# A nanobody on HutD, side chain by side chain

The surface of HutD that this nanobody covers is a patchwork of strands and loops. Small and nonpolar residues make up much of it, along with a phenylalanine and the acidic side chains of an aspartate and a glutamate. The target comes from Roseobacteraceae, and the binder reaches it with all three of its variable loops, the CDRs, plus a little of its framework.

HutD sequence: MSTPIRVVRTDDWTEMPWLNGGGTTSEIAAHKEGDAWLWRLSTAIVAQDGPYSQFPGLTRISTVIAGAGTDVADKSGGDWQRITPFAPIRLEGHRQVQGRLVDGPIRFLNLFFDPTRLFASVAVTQLDGDRMTDPHETMVFCVEGQCDIGTSPGVGVKAMDLACCVPASQRLSGRASLVLISLNWIR

Starting nanobody: EVQLVESGGGLVQPGGSLRLSCAASGFRVRFHYMSWVRQAPGKGLEWIGRIDGLGETKYNPSLESLVTISRDNSKNTLYLQMNSLRAEDTATYYCARYKPGSSDKDSVNGLDVWGQGTTVTVSS

Computed backbone of the complex, before any changes:
Amino acid sequence: MSTPIRVVRTDDWTEMPWLNGGGTTSEIAAHKEGDAWLWRLSTAIVAQDGPYSQFPGLTRISTVIAGAGTDVADKSGGDWQRITPFAPIRLEGHRQVQGRLVDGPIRFLNLFFDPTRLFASVAVTQLDGDRMTDPHETMVFCVEGQCDIGTSPGVGVKAMDLACCVPASQRLSGRASLVLISLNWIR
Amino acid sequence: EVQLVESGGGLVQPGGSLRLSCAASGFRVRFHYMSWVRQAPGKGLEWIGRIDGLGETKYNPSLESLVTISRDNSKNTLYLQMNSLRAEDTATYYCARYKPGSSDKDSVNGLDVWGQGTTVTVSS
């Protein structure tokens, strides 16, 4: 017996403006144990330069999925690193990081996870035709285009939809830019 | 090579509607500010509006009720929908891209890549 693939659509999101007015965050999906996140997927609009929130105890993998990108640096100093669209970047959640927009607002897709409980990876894939998921690719986020998952019956995802609970070795078919998320549980 | 190619122009009757297309190559429209601009015969450039990388639009206030800018990121294509067309809307219509990092995104200033234009004629 398999868990059904669950699709989270934009109408299901919980949006919260930042206190400083510099952006918004929407939670797409999360997995908790008690009050602690094991993982959390969110999207954030960053509309101005400034510091990013810290998440002690979590690792962050951030992907720019809209806009021109941002430079990032530690607030304590150091060189600016350019984060380009569709290039996931891993940041330890305790770091004090600031951003400087390259050209106007951006949208992040952010995965936060407890690195003592799981390893995660994030990859951007351009789908044109068919592809099989890897065994641990349990979440599929569609950035643009559309994608069908499975075959009998399959589920469809469109721009900004998330499919989660994806079983191992599912067929992806369509034309889309996808963010594929692998979760590998340690304990 | 960065290119923009407009299409969809032609003759339309007053009160009619028309959708123009702009196919982009050499870059992804979803990551840039893009604009539509028009030029009526013998007149200067008139900024119609722009769309940012997140899909948010801003329009020339005098045209806001008549036009809609949209895009299809999977086709890398920008659109201009025009409704209730009048003879004064006769013009060559251009799509254009703002130079990354330019400070002005609310006018024809700062546009650095232009298409060849497509002509719209509104006549009975």
């Amino acid at each position: 017996m398999s868990t059904p693939i669950r699709v989270v659509r934009t109408d299901d999101w919980t949006e919260m403006p930042w206190l400083n007015g510099g952006g918004t965050t929407s939670e797409i999906a999360a997995h908790k144990e008690g009050d602690a996140w094991l993982w959390r997927l969110s999207t954030a609009i960053v509309a101005q330069d400034g510091p990013y929130s810290q998440f002690p105890g979590l690792t962050r993998i951030s992907t720019v999925i809209a806009g021109a990108g941002t430079d990032v640096a530690d607030k304590s100093g150091g060189d600016w690193q350019r984060i380009t669209p569709f290039a996931p970047i891993r940041l330890e959640g305790h770091r004090q990081v600031q951003g400087r927009l390259v050209d106007g607002p951006i949208r992040f897709l952010n995965l936060f996870f407890d690195p003592t409980r799981l390893f995660a990876s994030v990859a951007v894939t351009q789908l044109d035709g068919d592809r099989m998921t890897d065994p641990h690719e349990t979440m599929v986020f569609c950035v643009e285009g559309q994608c069908d998952i499975g075959t009998s019956p399959g589920v469809g995802v469109k721009a900004m939809d998330l499919a989660c609970c994806v079983p191992a070795s599912q067929r992806l078919s369509g034309r889309a830019s996808l963010v594929l998320i692998s979760l590998n549980w340690i304990r | 090579e960065v290119q923009l190619v407009e299409s969809g122009g032609g003759l339309v009757q007053p009160g009619g509607s028309l959708r123009l297309s702009c196919a982009a190559s050499g870059f992804r429209v979803r990551f840039h500010y893009m604009s539509w601009v028009r030029q009526a015969p013998g007149k200067g450039l008139e900024w119609i509006g722009r769309i940012d990388g997140l899909g948010e639009t801003k329009y020339n206030p005098s045209l806001e009720s008549l036009v809609t800018i949209s895009r299809d990121n999977s086709k890398n294509t920008l659109y201009l929908q025009m409704n209730s067309l009048r003879a004064e809307d006769t013009a060559t219509y251009y799509c254009a891209r703002y130079k990354p990092g330019s400070s002005d995104k609310d006018s024809v200033n700062g546009l650095d890549v232009w298409g060849q234009g497509t002509t719209v004629t509104v006549s009975s």

Every structure and binding outcome here is computed, not measured. Each mutant is built from and compared with the current lead, the best design so far, and its substitutions carry forward only if it takes over that role. Substitutions are always in the binder, whose residues are numbered sequentially rather than by an antibody scheme.

## CDR3 and CDR2 along the target's Asp103 loop

What does p.Pro100Tyr do in CDR3, where the proline only grazes HutD Asp103? It is predicted to strengthen binding greatly, and this mutant becomes the current lead. The tyrosine rests against target Ala68 and Asp103, while binder Arg30 gains a hydrogen bond between its backbone and that of target Gly67. The larger ring probably fills space that proline left empty.

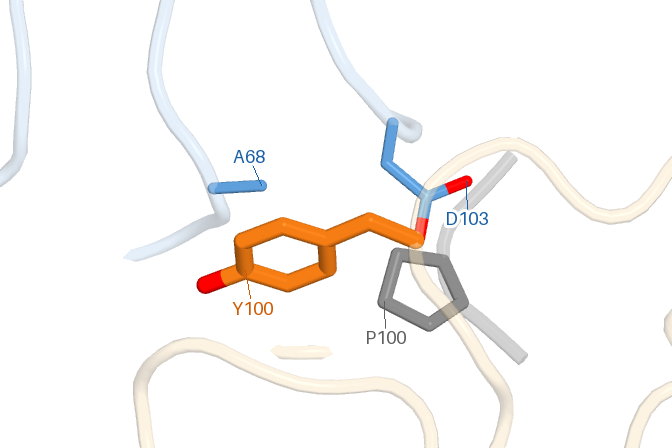
The p.Pro100Tyr site, with the old side chain in gray, the new one in orange, and HutD Ala68 and Asp103 in blue. Only one of the repeated predictions is pictured each time, with dashes for its possible hydrogen bonds; the text goes by what most predictions agree on, which may be fewer bonds.

How does p.Leu54Asp fare in CDR2, where the leucine nestles among HutD Ile45, Ala66, Pro105 and Ile106? The mutant is a poorer predicted binder. The aspartate finds no lasting contact, and the nanobody sits differently on the target. A likely reason is that this nonpolar patch cannot repay the cost of stripping water from a charged group.

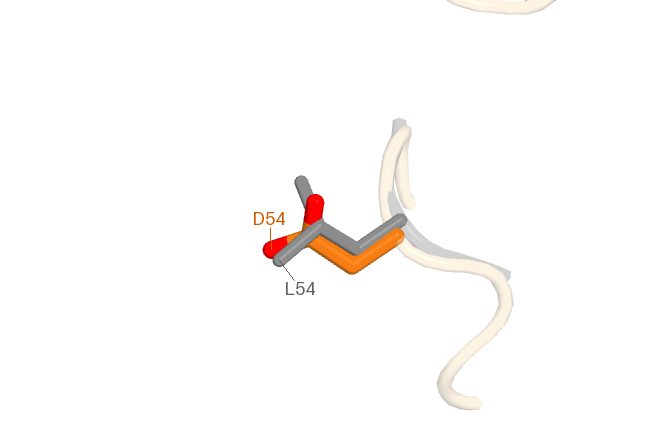
The p.Leu54Asp site, with the previous binder overlaid on the new pose.

Binder Arg30 forms a salt bridge with HutD Glu144 and hydrogen bonds to the target backbone at Ile65 and Gly67. What if it changes along with that same leucine, in p.Arg30Ser/p.Leu54Pro? The pair is predicted to be severely damaging, and the nanobody can no longer be placed reliably. Serine has little reach and proline may distort CDR2, but their effects cannot be separated.

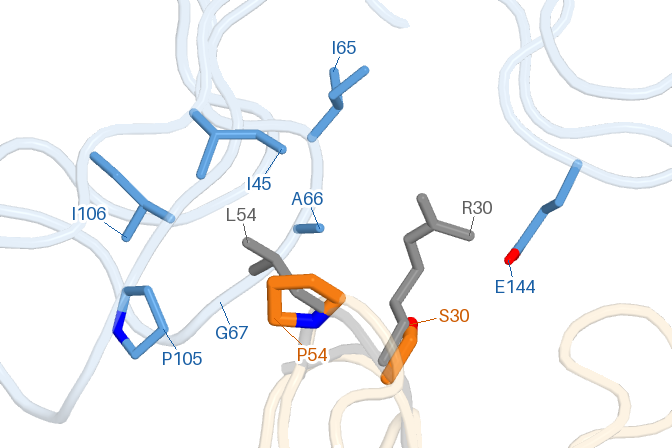
The p.Arg30Ser/p.Leu54Pro mutant overlaid on the earlier pose, near HutD Ile45, Ile65, Pro105, Ile106 and Glu144.

## CDR1 and the fringes of the interface

Binder Phe31, in CDR1, lies against HutD Ala66, Gly67, Pro85 and Phe86. What happens with p.Phe31Met? It is predicted to weaken binding. Methionine loses target Ala66 but keeps the rest, and binder Arg30 now leans on target Phe86. A flexible chain may cover this surface less well than a flat ring.

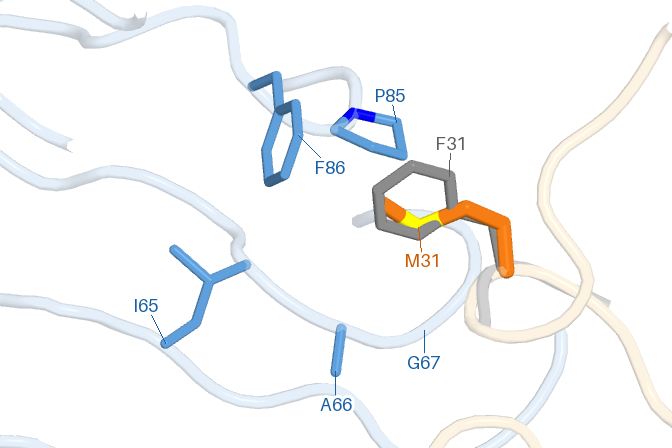
The p.Phe31Met site beside HutD Ala66, Gly67, Pro85 and Phe86.

What about p.Asp52Ser/p.Ser102Arg, at positions that merely brush HutD Pro105 and Asp103, respectively? This is a much poorer predicted binder. The new arginine makes a salt bridge with target Asp49, and the new serine has no stable partner. Meanwhile, binder Tyr33 slips off target Gly104, and binder Tyr100 off target Asp103. The added ion pair may come at the expense of existing packing, though either substitution could be responsible.

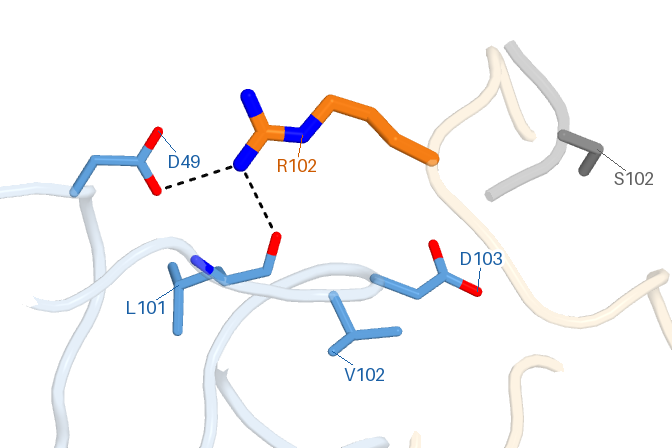
The p.Ser102Arg site with HutD Asp49, Leu101, Val102 and Asp103, the previous binder overlaid on the new pose.

Does p.Lys99Arg matter in CDR3, where the lysine makes only glancing contact with HutD Asp103? It is predicted to be tolerated, with essentially no change, so the current lead keeps its lysine. Arginine is just as loosely engaged, which suggests that neither side chain contributes much directly.

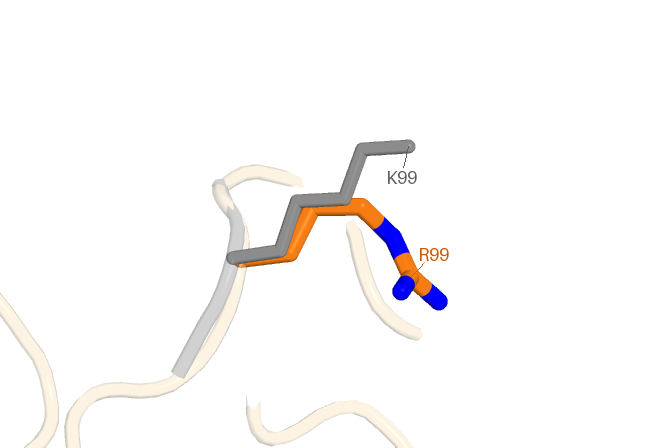
A close view of p.Lys99Arg.

In the current lead, binder Arg28 touches HutD Phe86 and hydrogen bonds to target Gln126. It also pairs with target Glu144, as binder Arg30 does. What follows from p.Arg28Leu/p.Arg30Ser? The combination is predicted to weaken binding sharply, leaving no trustworthy model of the complex. Removing both positive charges beside the glutamate is a plausible cause, though this mutant isolates neither position.

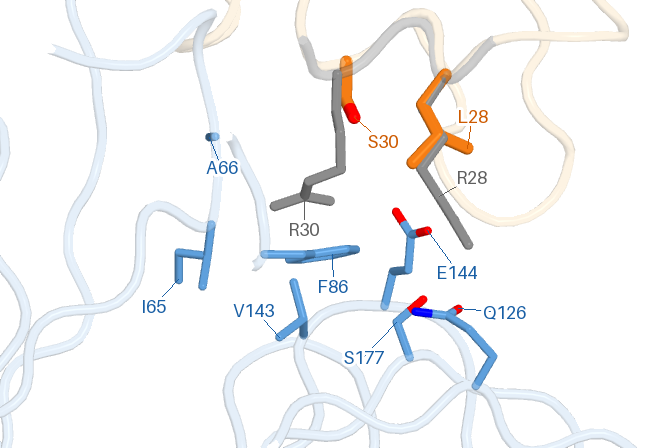
The p.Arg28Leu/p.Arg30Ser mutant overlaid on the earlier pose, near HutD Ile65, Phe86, Gln126 and Glu144.

How does the branched side chain of p.Phe31Ile compare with the ring that spans HutD Ala66, Gly67, Pro85 and Phe86? It gives a poorer predicted binder. Isoleucine reaches only target Gly67 and Pro85, although binder Arg30 again picks up target Phe86. Being hydrophobic is apparently not enough without the ring's breadth.

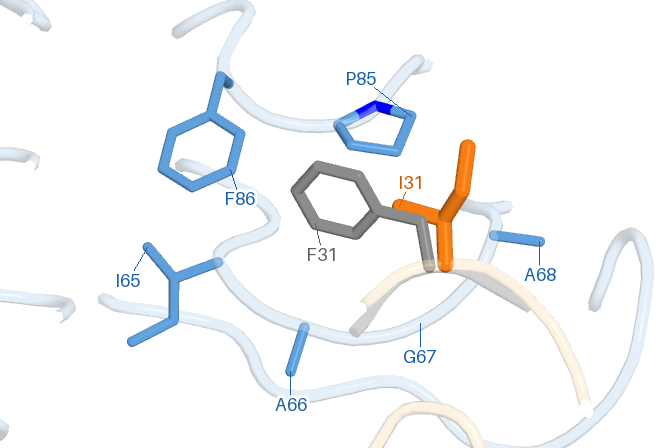
The p.Phe31Ile site with HutD Ala66, Gly67, Pro85 and Phe86.

And p.Phe31Tyr, which adds a hydroxyl to the ring on that same patch? It is predicted to be damaging. Tyrosine holds target Pro85 and Phe86 but loses Ala66 and Gly67. Binder Arg30 trades its hydrogen bonds to the target backbone for contact with HutD Phe86. Target Glu144 loses its salt bridge with binder Arg28, while gaining a hydrogen bond from binder Asn73. The hydroxyl seems hard to fit without shifting CDR1.

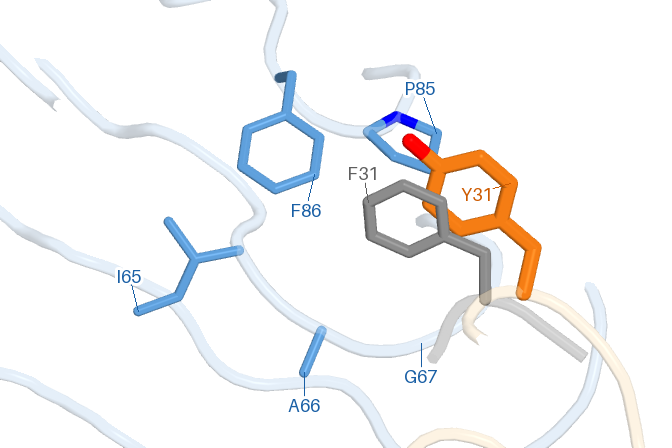
The p.Phe31Tyr site among HutD Ile65, Ala66, Gly67, Pro85 and Phe86.

## Around the target's Glu144

Binder Arg30 engages HutD Glu144 and the target backbone at Ile65 and Gly67. What is the effect of p.Arg30Lys? It is predicted to weaken binding greatly. Yet lysine keeps all those interactions and adds contact with target Ala66, so the contacts do not explain the result.

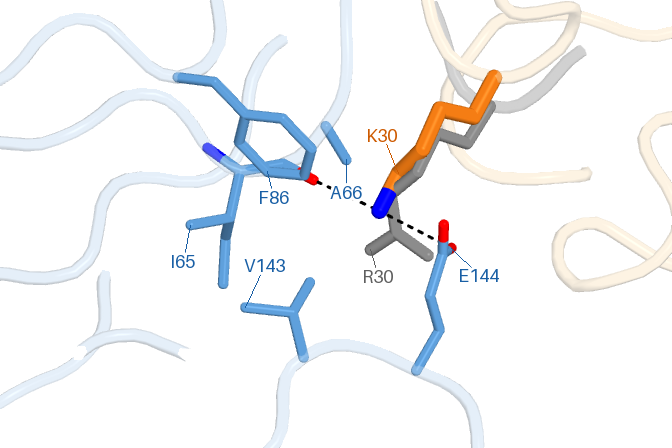
The p.Arg30Lys site near HutD Ile65, Ala66 and Glu144.

What does p.Arg28Lys/p.Asp52Asn do, changing the arginine that meets HutD Phe86, Gln126 and Glu144, and the aspartate that skims target Pro105? The mutant is a better predicted binder and becomes the current lead, carrying both substitutions forward. The lysine stays against target Phe86 and paired with Glu144 but lacks the hydrogen bond to Gln126, while the asparagine remains peripheral. No new contact accounts for the gain, and neither substitution can be credited alone.

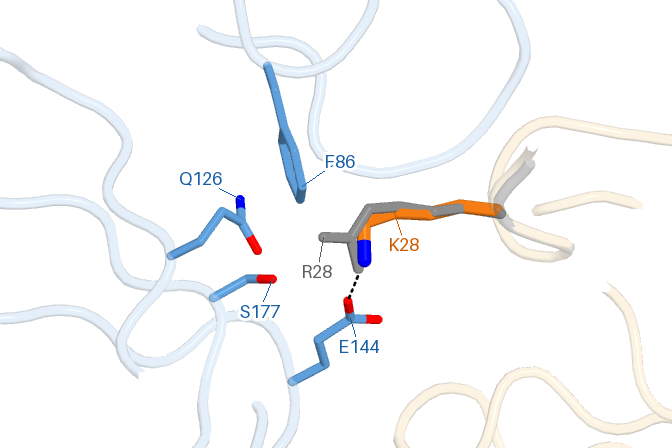
The p.Arg28Lys site with HutD Phe86, Gln126, Glu144 and Ser177.

How does p.Arg30Met fare, putting an uncharged chain where arginine bonds to HutD Ile65, Gly67 and Glu144? It is predicted to be advantageous and joins the current lead. Of those interactions, only the backbone hydrogen bond with target Gly67 survives. Binder Lys28 gains a hydrogen bond to target Gln126, and binder Phe31 loses touch with target Ala66. Perhaps a charge here costs more to desolvate than its salt bridge returns, although that would not explain why lysine fares so much worse than arginine.

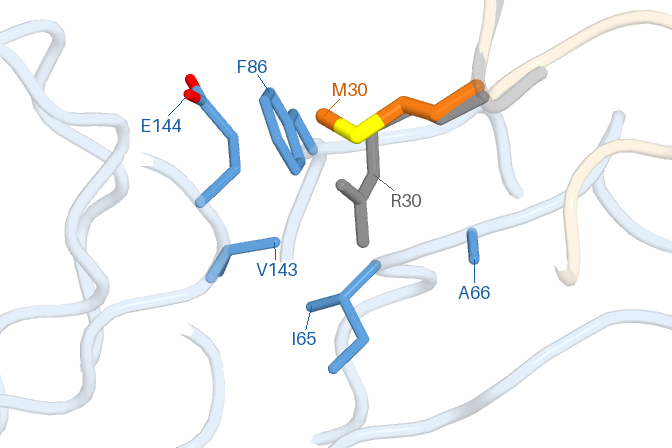
The p.Arg30Met site near HutD Ile65, Phe86, Val143 and Glu144.

## The Asp103 loop and its neighboring strands

Binder Tyr33 lies over HutD Asp103 and Gly104. What comes of p.Tyr33Leu? It is predicted to be highly damaging, and no dependable binding arrangement emerges. Glycine leaves the backbone exposed, and a flat aromatic ring probably covers it better than a branched leucine can.

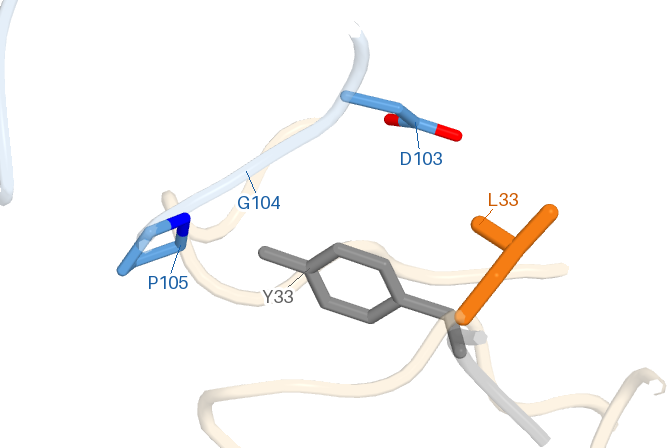
The p.Tyr33Leu site beside HutD Asp103, Gly104 and Pro105.

What about p.Lys105Arg, where the CDR3 lysine forms a salt bridge with HutD Asp103? The result is a far poorer predicted binder. Arginine makes the same salt bridge, so the contacts leave this drop unexplained.

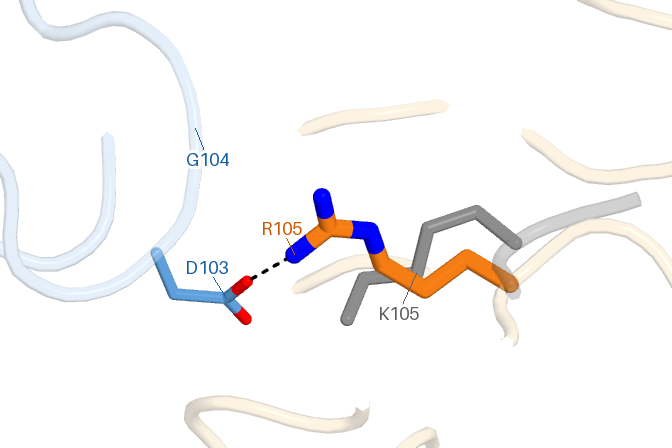
The p.Lys105Arg site with HutD Asp103 and Gly104.

Binder Leu54 still sits among HutD Ile45, Ala66, Pro105 and Ile106. How does the longer chain of p.Leu54Met do there? It is predicted to weaken binding. Methionine exchanges target Ala66 for Arg107. Binder Phe31 regains target Ala66, but the binder's framework Asn73 loses target Glu144. Taken with the aspartate mutant, this suggests that the patch prefers leucine's compact shape as well as its nonpolar character.

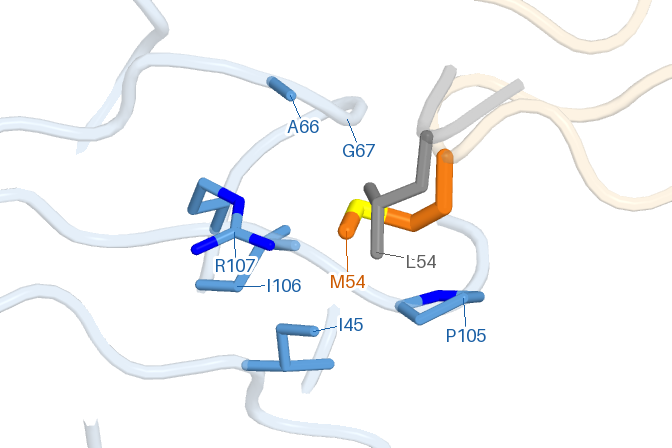
The p.Leu54Met site among HutD Ile45, Ala66, Pro105, Ile106 and Arg107.

Binder Met30 shares a backbone hydrogen bond with HutD Gly67, and binder Tyr100 now covers target Ala68, Val102 and Asp103. What happens when p.Met30Arg/p.Tyr100Pro restores their starting residues? The pair is predicted to weaken binding severely. The arginine only rests against target Phe86, the proline hardly reaches target Asp103, and binder Lys28 loses target Phe86 and Gln126. Both reversals probably contribute, since each forward substitution improves the prediction on its own.

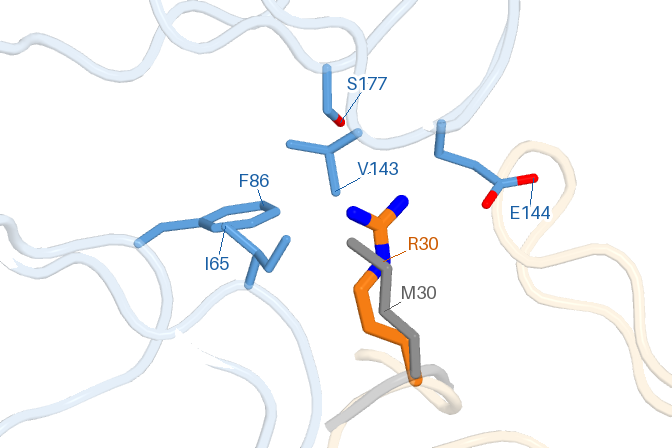
The p.Met30Arg site near HutD Ile65, Phe86, Val143 and Glu144.

## The interface as a whole

The best design of the series carries p.Arg28Lys/p.Arg30Met/p.Asp52Asn/p.Pro100Tyr. It is a far better predicted binder than the start, and its interface is modelled with confidence.

Its sequence: EVQLVESGGGLVQPGGSLRLSCAASGFKVMFHYMSWVRQAPGKGLEWIGRINGLGETKYNPSLESLVTISRDNSKNTLYLQMNSLRAEDTATYYCARYKYGSSDKDSVNGLDVWGQGTTVTVSS

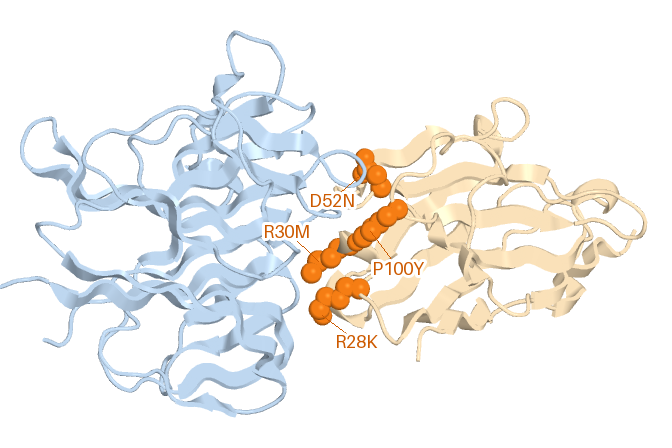
The whole final complex, with HutD in pale blue, the nanobody in pale orange, and side chains that differ from the start as orange spheres.

Around the target's Asp103 loop, the predictions favor aromatic cover backed by polar bonds. Binder Tyr33 and Tyr100 lie against the loop, while the backbone of binder Gly101 and the charge of binder Lys105 engage the aspartate. On the nonpolar surfaces, they favor phenylalanine at binder position 31, against target Gly67, Pro85 and Phe86, and leucine at binder position 54, against target Ile45, Ala66, Pro105 and Ile106.

Near HutD Glu144, more positive charge is not necessarily better. The preferred binder has an uncharged Met30, bonded through its backbone to target Gly67. Binder Lys28, tested only together with Asn52, meets target Phe86 and Gln126, and the binder's framework Asn73 and Ser74 contact the glutamate itself.

In the binder, the predictions argue against aspartate or methionine at 54, lysine at 30, and the double mutants that put serine at 30 or combine Ser52 with Arg102. They also discourage giving up the aromatic rings at 31, 33 and 100. Even similar side chains deserve caution, since p.Phe31Tyr and p.Lys105Arg look conservative on paper and both give poorer predicted binders.